The target is a pseudouridine synthase from Burkholderiaceae.

Target sequence: MTILLHKPVGFVSGQAEDGYEPAVTLVTGDNHWDGDRSGIRFSAQHLRTLAPAGRLDIDSTGLLVLTQDGRVAKQLIGESSDIDKEYLVRVTYGDVETEVDQHFPADLLAKLCHGLSLDDVPLKPAEVSWQNGEQLRFVLREGKKRQIRRMCELVGLHVVGLKRVRMGRVMLGALPQGQWRYLSADEGF

Starting minibinder sequence: MSEAERRAERRALLREMLREVNRYEEQGNEAAAEAVEDMIIAMFRNPEKAPAVRALLRRAQRRQ

Predicted complex (target, then binder):
């Protein structure tokens, strides 16, 4: 089975560390979203040996995929994976906390799309655009450690909220924080 | 109070905080949602401060 979790802040994607619990501990019968329309009847065997297929930071929220299926894991995080991921990123720019889109230089927005390096390695091109006055949309095809936060710092932005809303063709949708659903048989990344 | 009882209390508080986060997000109130998310982080970083976090949550709820 493949599980979609809306990960809240305060959970690690992998093994427990420093008082933070693994996100998989939220995947319980009590946290199964009532809006799940997969038609899959819950079974405790569906939750055995779930592994994360893509990570989110402790201070990030949004779509975390947990799967029993190695083919799904390979598709999402394998070396040849070309799956894009979409994030909504709330930011400030120095003392500017509202209408940031009107104060942030267009040439620095262009740098977020292309031309940045992390750890002396050029980043792949990204899609970056304003969704509203304080929120950017990022689409990435890579996932270096804290990548969006580090990209933003290079151009003078400070991230105050970060949510993954899509992996490939699978959307987070209306799934509430802390709840989970099955990936439906007719869904694909 | 036992360790198991303290874990259960933190889990109950987490469920309350997530209900508030989800409610604020439904309303489009991202700043309020972030404030509760900060309480979640604070609780996990300092579990002995869970009673203070609950007091902050109750004050936020009363302002509704």
């Amino acid at each position: 089975m493949t599980i979609l979790l809306h990960k809240p802040v305060g959970f690690v994607s992998g093994q427990a560390e420093d008082g933070y619990e693994p996100a998989v501990t939220l995947v319980t019968g009590d946290n199964h979203w009532d809006g799940d329309r997969s038609g899959i009847r819950f079974s405790a065997q569906h939750l055995r040996t779930l592994a994360p297929a893509g990570r989110l930071d402790i201070d990030s929220t949004g779509l975390l995929v947990l799967t029993q299926d190695g083919r799904v894991a390979k598709q999402l995080i394998g070396e040849s994976s070309d799956i894009d991921k979409e994030y909504l990123v709330r930011v400030t720019y120095g003392d500017v906390e509202t209408e940031v889109d009107q104060h942030f230089p267009a040439d620095l927005l262009a740098k977020l799309c292309h031309g940045l390096s992390l750890d002396d390695v050029p980043l792949k091109p990204a899609e970056v655009s304003w969704q509203n006055g304080e929120q950017l949309r990022f689409v990435l095809r890579e996932g270096k450690k804290r990548q969006i936060r580090r990209m933003c710092e290079l151009v003078g932005l400070h991230v105050v909220g970060l949510k993954r809303v899509r992996m490939g063709r699978v959307m987070l949708g209306a799934l509430p924080q802390g709840q989970w659903r099955y990936l439906s048989a007719d869904e694909g990344f | 109070m036992s360790e198991a009882e303290r874990r259960a209390e933190r889990r109950a508080l987490l469920r309350e905080m997530l209900r508030e986060v989800n409610r604020y997000e439904e309303q489009g109130n991202e700043a309020a949602a972030e404030a509760v998310e900060d309480m979640i982080i604070a609780m996990f970083r300092n579990p002995e401060k869970a009673p203070a976090v609950r007091a902050l949550l109750r004050r936020a709820q009363r302002r509704q």

All structures and effects described here are computed rather than measured, with each outcome drawn from a comparison of predicted interfaces.

## Variant 1: position 41

Mutating the binder from I to M at position 41 is favored by the calculation over the starting design. In the binder's second helix, isoleucine rests against target V9; methionine keeps that contact and also reaches target I58. Its longer, flexible side chain probably spans these hydrophobic residues more easily. Elsewhere, binder E30 comes to lie against target R90. This variant becomes the best design so far.

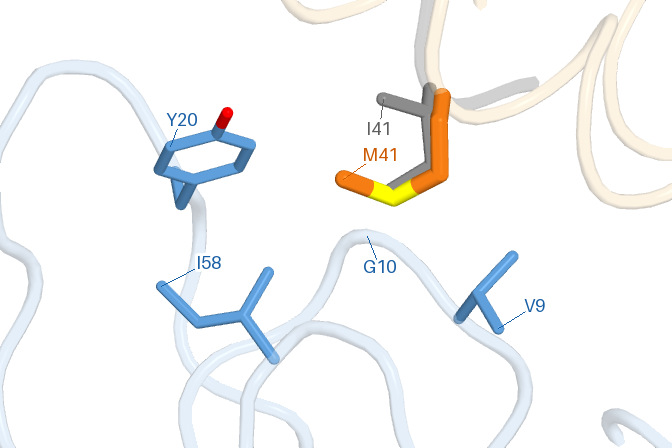
I to M at position 41, with the old side chain in gray, the new one in orange, and target V9, G10, Y20 and I58 in blue. Dashes in these pictures mark polar contacts in a single prediction; a bond that most other predictions lack is treated as absent in the text.

## Variant 2: positions 22 and 34

N to H at position 22, together with E to Y at position 34, scores below the best design so far and is dropped. Histidine stays against target P176 but loses the asparagine's contact with target Q177, including a backbone hydrogen bond. Tyrosine trades target V160 for G161 and still touches R90, but without the glutamate's salt bridge. Either lost polar interaction could account for the decline.

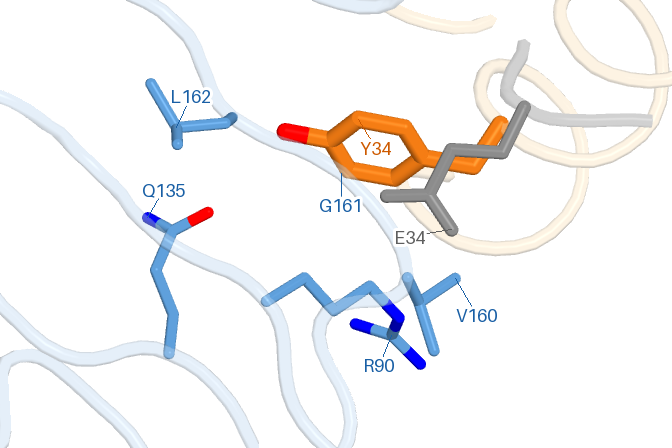
E to Y at position 34, with target R90, V160 and G161.

## Variant 3: position 18

For L to N at position 18, the predicted effect is strongly negative. The leucine, in the binder's first helix, lies against target P8, whereas the variant cannot be placed reliably on the target. A proline ring offers a nonpolar surface, which a shorter, polar asparagine is probably ill suited to cover. Leucine is retained.

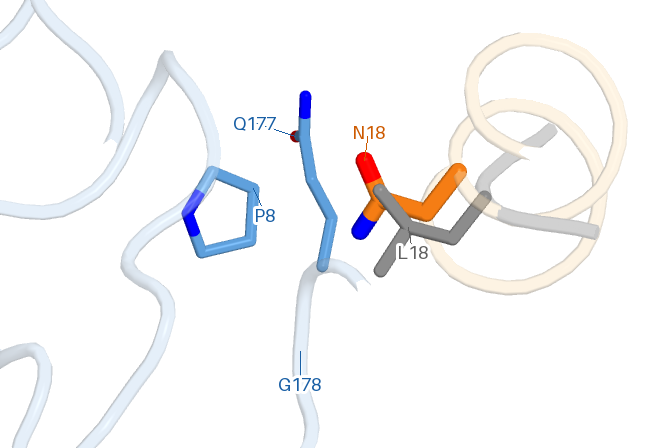
L to N at position 18, with target P8, Q177 and G178.

## Variant 4: positions 18 and 41

Combining L to Q at position 18 with M to E at position 41 is heavily disfavored by the calculation, and neither mutation is kept. The original side chains cover target P8, V9 and I58, while the variant has no dependable binding mode. Placing an amide and a charge against these nonpolar residues is a plausible cause, though their shares cannot be separated.

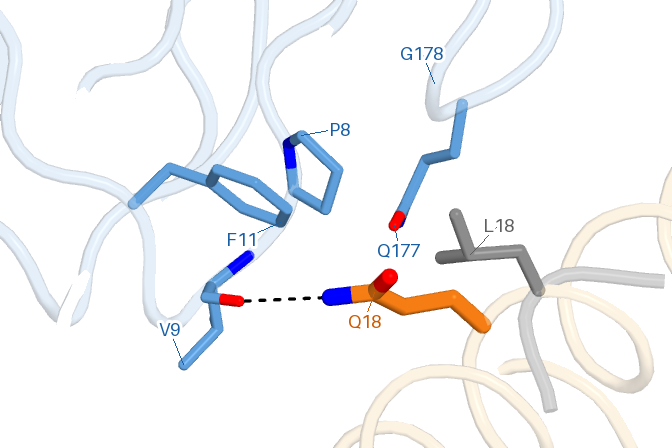
L to Q at position 18, with target P8, V9, F11 and Q177.

## Variant 5: positions 21 and 25

With V to H at position 21 and E to Q at position 25, the design comes out behind in the prediction and is set aside. Histidine touches target Q177, as valine does. Glutamine, however, keeps neither the glutamate's salt bridge to target K163 nor its hydrogen bond to Q177. The binder shifts, bringing its R15 to target F11 and E21 while losing packing against target R90. The missing charge, the larger ring or both may drive this movement.

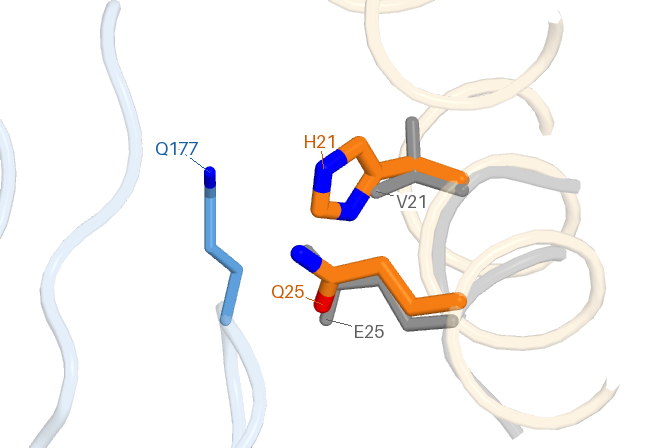
E to Q at position 25 and V to H at position 21 near target Q177, with the old binder superimposed on the new pose.

## Variant 6: positions 31 and 34

A to R at position 31 and E to D at position 34 leave the prediction essentially unchanged. Alanine only grazes target R90, and arginine does little more, brushing target R90 and E97. The shorter aspartate gives up packing against target R90 and V160 but preserves the salt bridge. Gains elsewhere, including a salt bridge from binder R7 to target E21, may offset that loss. The best design so far stands.

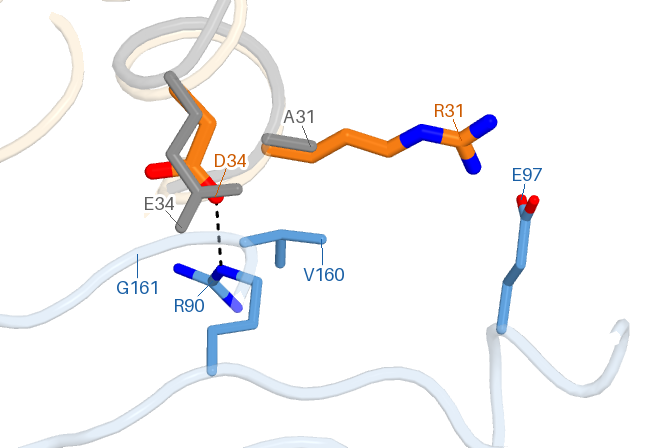
E to D at position 34 and A to R at position 31, with target R90, E97 and V160.

## Variant 7: positions 9 and 44

The pairing of E to A at position 9 with F to A at position 44 is computed to be favorable, and both are carried forward. Binder position 9 has no lasting contact with the target in either form. At position 44, alanine remains against target G10 and Y20 but no longer reaches F11, and binder R45 now packs against target Y20. Removing the ring may let this end of the helix settle, and alanine at position 9 may support the first helix. The contacts alone do not explain the gain.

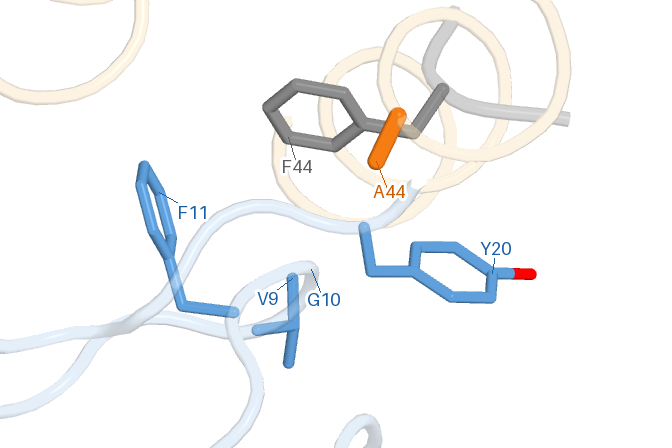
F to A at position 44, with target G10, F11 and Y20.

## Variant 8: positions 18 and 25

A variant carrying L to K at position 18 and E to T at position 25 scores far below the best design so far and is discarded. Its placement is too uncertain for new contacts to be read. Lysine brings a charge to where leucine meets target P8, and threonine cannot form the salt bridge to target K163. Variant 3 suggests that losing the leucine could be enough.

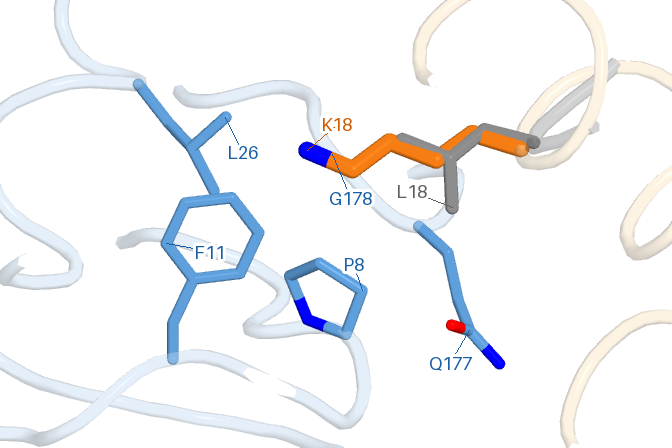
L to K at position 18 near target P8, F11 and L26, with the variant superimposed on the earlier design's pose.

## Variant 9: position 37

On its own, E to F at position 37 is computed to be highly unfavorable. Glutamate lies against target V9 and hydrogen bonds to target Q177. Phenylalanine touches both but cannot make that bond, and binder M41, a helical turn away, loses target I58. The rigid ring may be too bulky here, disturbing how the second helix sits. Glutamate stays.

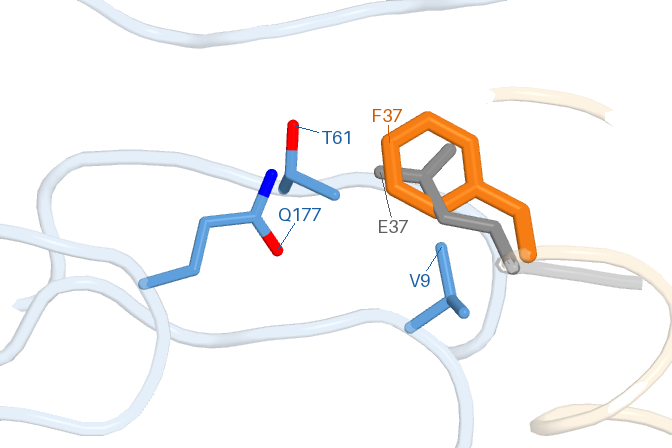
E to F at position 37, with target V9, T61 and Q177.

## Variant 10: position 41

M to L at position 41 scores about level with the best design so far. Leucine keeps the contact with target V9 and touches target D59 in place of I58. Reaching I58 therefore seems dispensable, and the advantage over the starting isoleucine may lie in a hydrophobic side chain that does not branch next to the backbone. Methionine remains in the design.

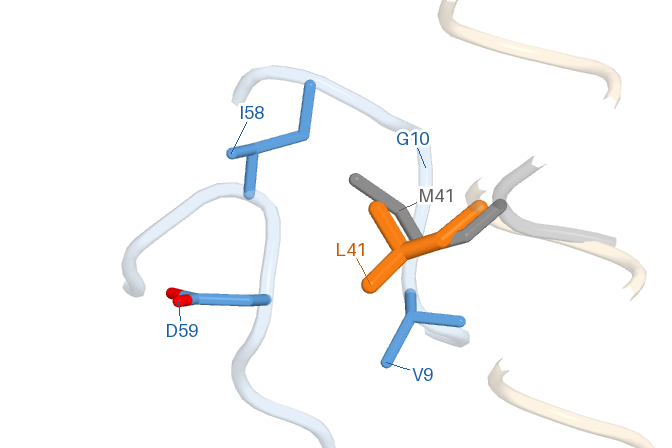
M to L at position 41, with target V9, I58 and D59.

## Variant 11: positions 37 and 60

The predicted effect of E to Q at position 37 with A to I at position 60 is neutral, and neither is adopted. Glutamine, nearly the same shape as glutamate, preserves both the contact with target V9 and the hydrogen bond to target Q177, so the charge appears unnecessary. Position 60, in the binder's third helix, makes no persistent target contact before or after.

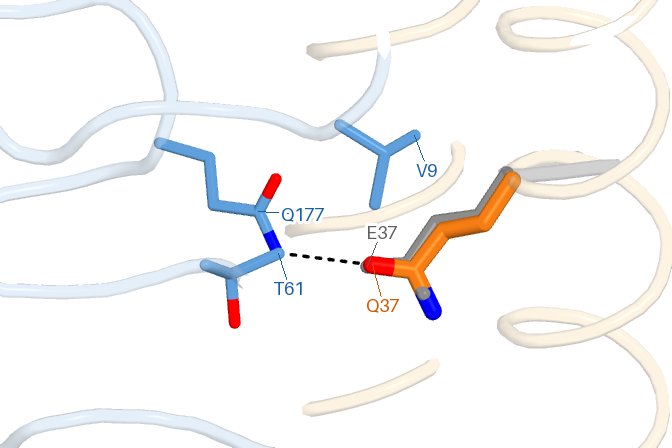
E to Q at position 37, with target V9, T61 and Q177.

## Variant 12: positions 14 and 25

L to F at position 14, joined by E to I at position 25, comes out about even in the prediction. Phenylalanine takes over the leucine's contact with target F11. Isoleucine leans on target Q177, giving up the hydrogen bond to it and the salt bridge to target K163. Those polar links seem replaceable, unless the two mutations offset each other. Neither is carried forward.

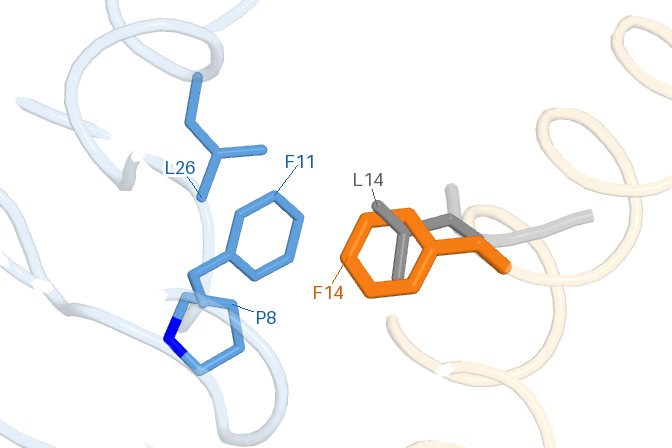
L to F at position 14, with target P8, F11 and L26.

## Variant 13: positions 18 and 41

After L to I at position 18 and M to S at position 41, the design comes out far behind in the prediction and is dropped. Isoleucine touches target P8 and Q177, but serine hardly reaches target V9 and loses I58. The binder moves, separating its E25 from target K163 and Q177. Lost hydrophobic cover at position 41 and altered branching at position 18 could both contribute.

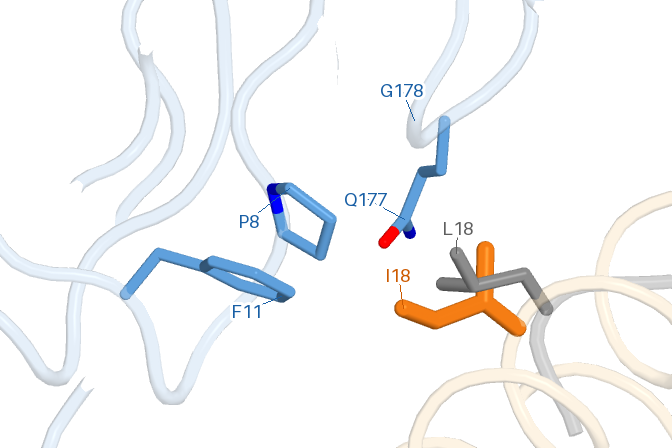
L to I at position 18, with target P8, F11 and Q177.

## Variant 14: positions 25 and 34

E to F at position 25 and E to R at position 34 are, as a pair, neither favored nor disfavored by the calculation. The salt bridges to target K163 and R90 disappear. Phenylalanine only skims target Q177, and arginine lies against R90 despite their like charges. The contacts do not explain why this is tolerated, but neither bridge appears essential. The best design so far is unchanged.

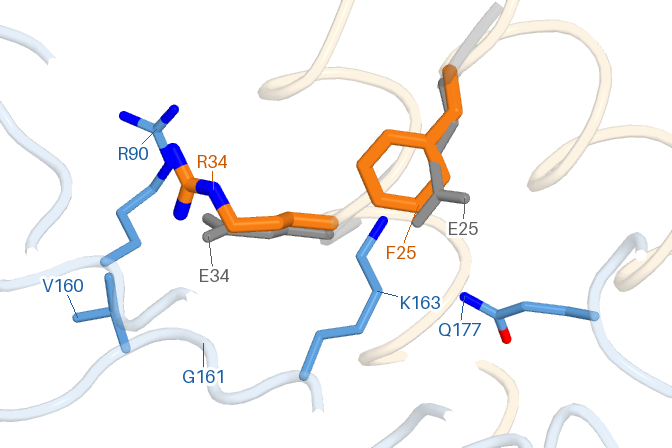
E to R at position 34 and E to F at position 25, with target R90, K163 and Q177.

## Variant 15: positions 30 and 37

Together, E to W at position 30 and E to Q at position 37 have little predicted effect, and the variant is not kept. Tryptophan lies against target R90, as the glutamate does. Glutamine still touches target V9, this time without a hydrogen bond to target Q177. Binder R7 and R11 gain salt bridges to target E21, a reminder that added contacts need not improve a prediction.

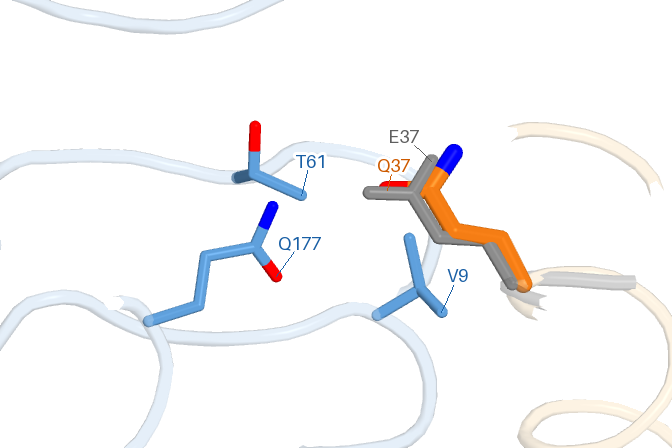
E to Q at position 37, shown beside target V9, T61 and Q177.

## Variant 16: positions 18 and 37

For L to M at position 18 with E to F at position 37, the predicted effect is sharply negative, and both are discarded. The original residues engage target P8, V9 and Q177, but no trustworthy arrangement emerges for the variant. Because the phenylalanine alone is highly unfavorable in variant 9, this result says little about methionine at position 18.

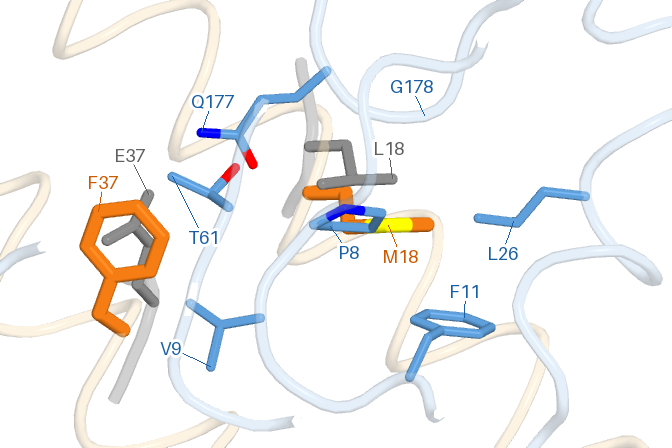
L to M at position 18 and E to F at position 37, with target P8, V9 and Q177.

## Variant 17: positions 30 and 33

E to W at position 30 combined with A to Y at position 33 scores above the best design so far, and both are kept. Tryptophan maintains the contact with target R90. Where alanine has no stable contact, tyrosine lies against R90 and hydrogen bonds to target Q177, while binder E25 and E37 lose their bonds to that residue. Binder R7 and R11 again pair with target E21.

Aromatic rings suit the flat, charged end of an arginine, and tyrosine adds a hydroxyl that can meet a glutamine amide. The neutral result of variant 15 suggests that the tyrosine matters, although it is never tested without the tryptophan.

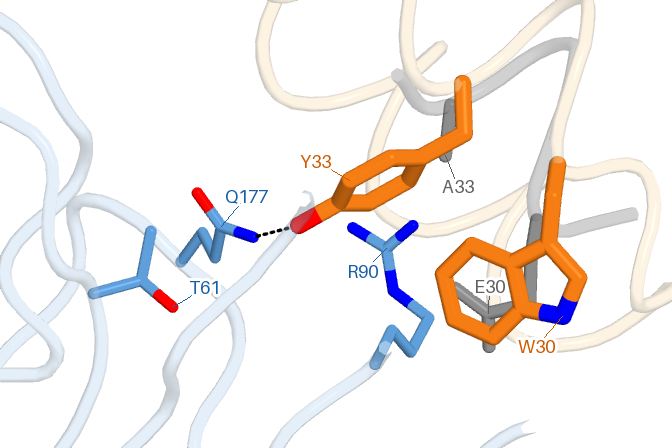
E to W at position 30 and A to Y at position 33, with target T61, R90 and Q177.

## The final design

Variant 17 is the best design overall. It scores far above the start, and its interface is predicted with confidence. It carries E to A at position 9, E to W at position 30, A to Y at position 33, I to M at position 41 and F to A at position 44.

Final sequence: MSEAERRAARRALLREMLREVNRYEEQGNWAAYEAVEDMIMAMARNPEKAPAVRALLRRAQRRQ

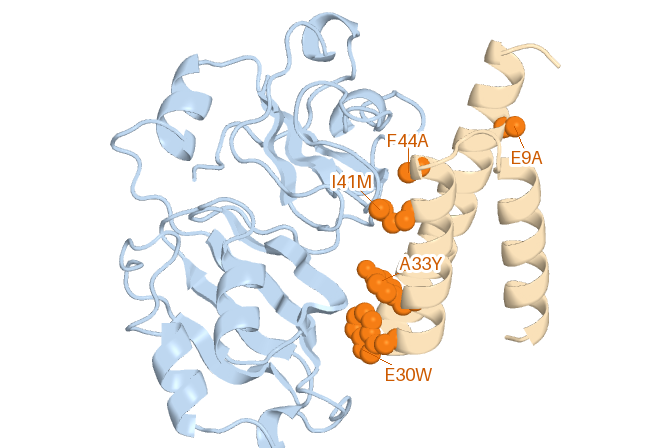
The whole final complex, with the target in pale blue, the binder in pale orange and the side chains that differ from the start as orange spheres.

## What the target asks of a binder

The predictions favor nonpolar cover over the target loop from P8 to F11, supplied by binder L14, L18, I40, M41 and A44. Leucine is the safest choice at position 18: every variant replacing it falls far behind, although only asparagine is tested alone. Position 41 suits methionine or leucine, and alanine suffices at position 44. Position 37, against target V9, accepts glutamate or glutamine. Its hydrogen bond can be lost, so size and shape probably matter more.

Around this core, the predictions favor binder W30 and Y33 together against target R90, with binder Y33 and N22 hydrogen bonding to target Q177. Binder R7 and R11 complement target E21, while the salt bridges from binder E25 and E34 appear replaceable.

The choices to avoid, by these calculations, are a polar or charged side chain at position 18 and phenylalanine at position 37. Glutamate or serine at position 41 and histidine at position 21 or 22 also warrant caution, though each appears only alongside another mutation.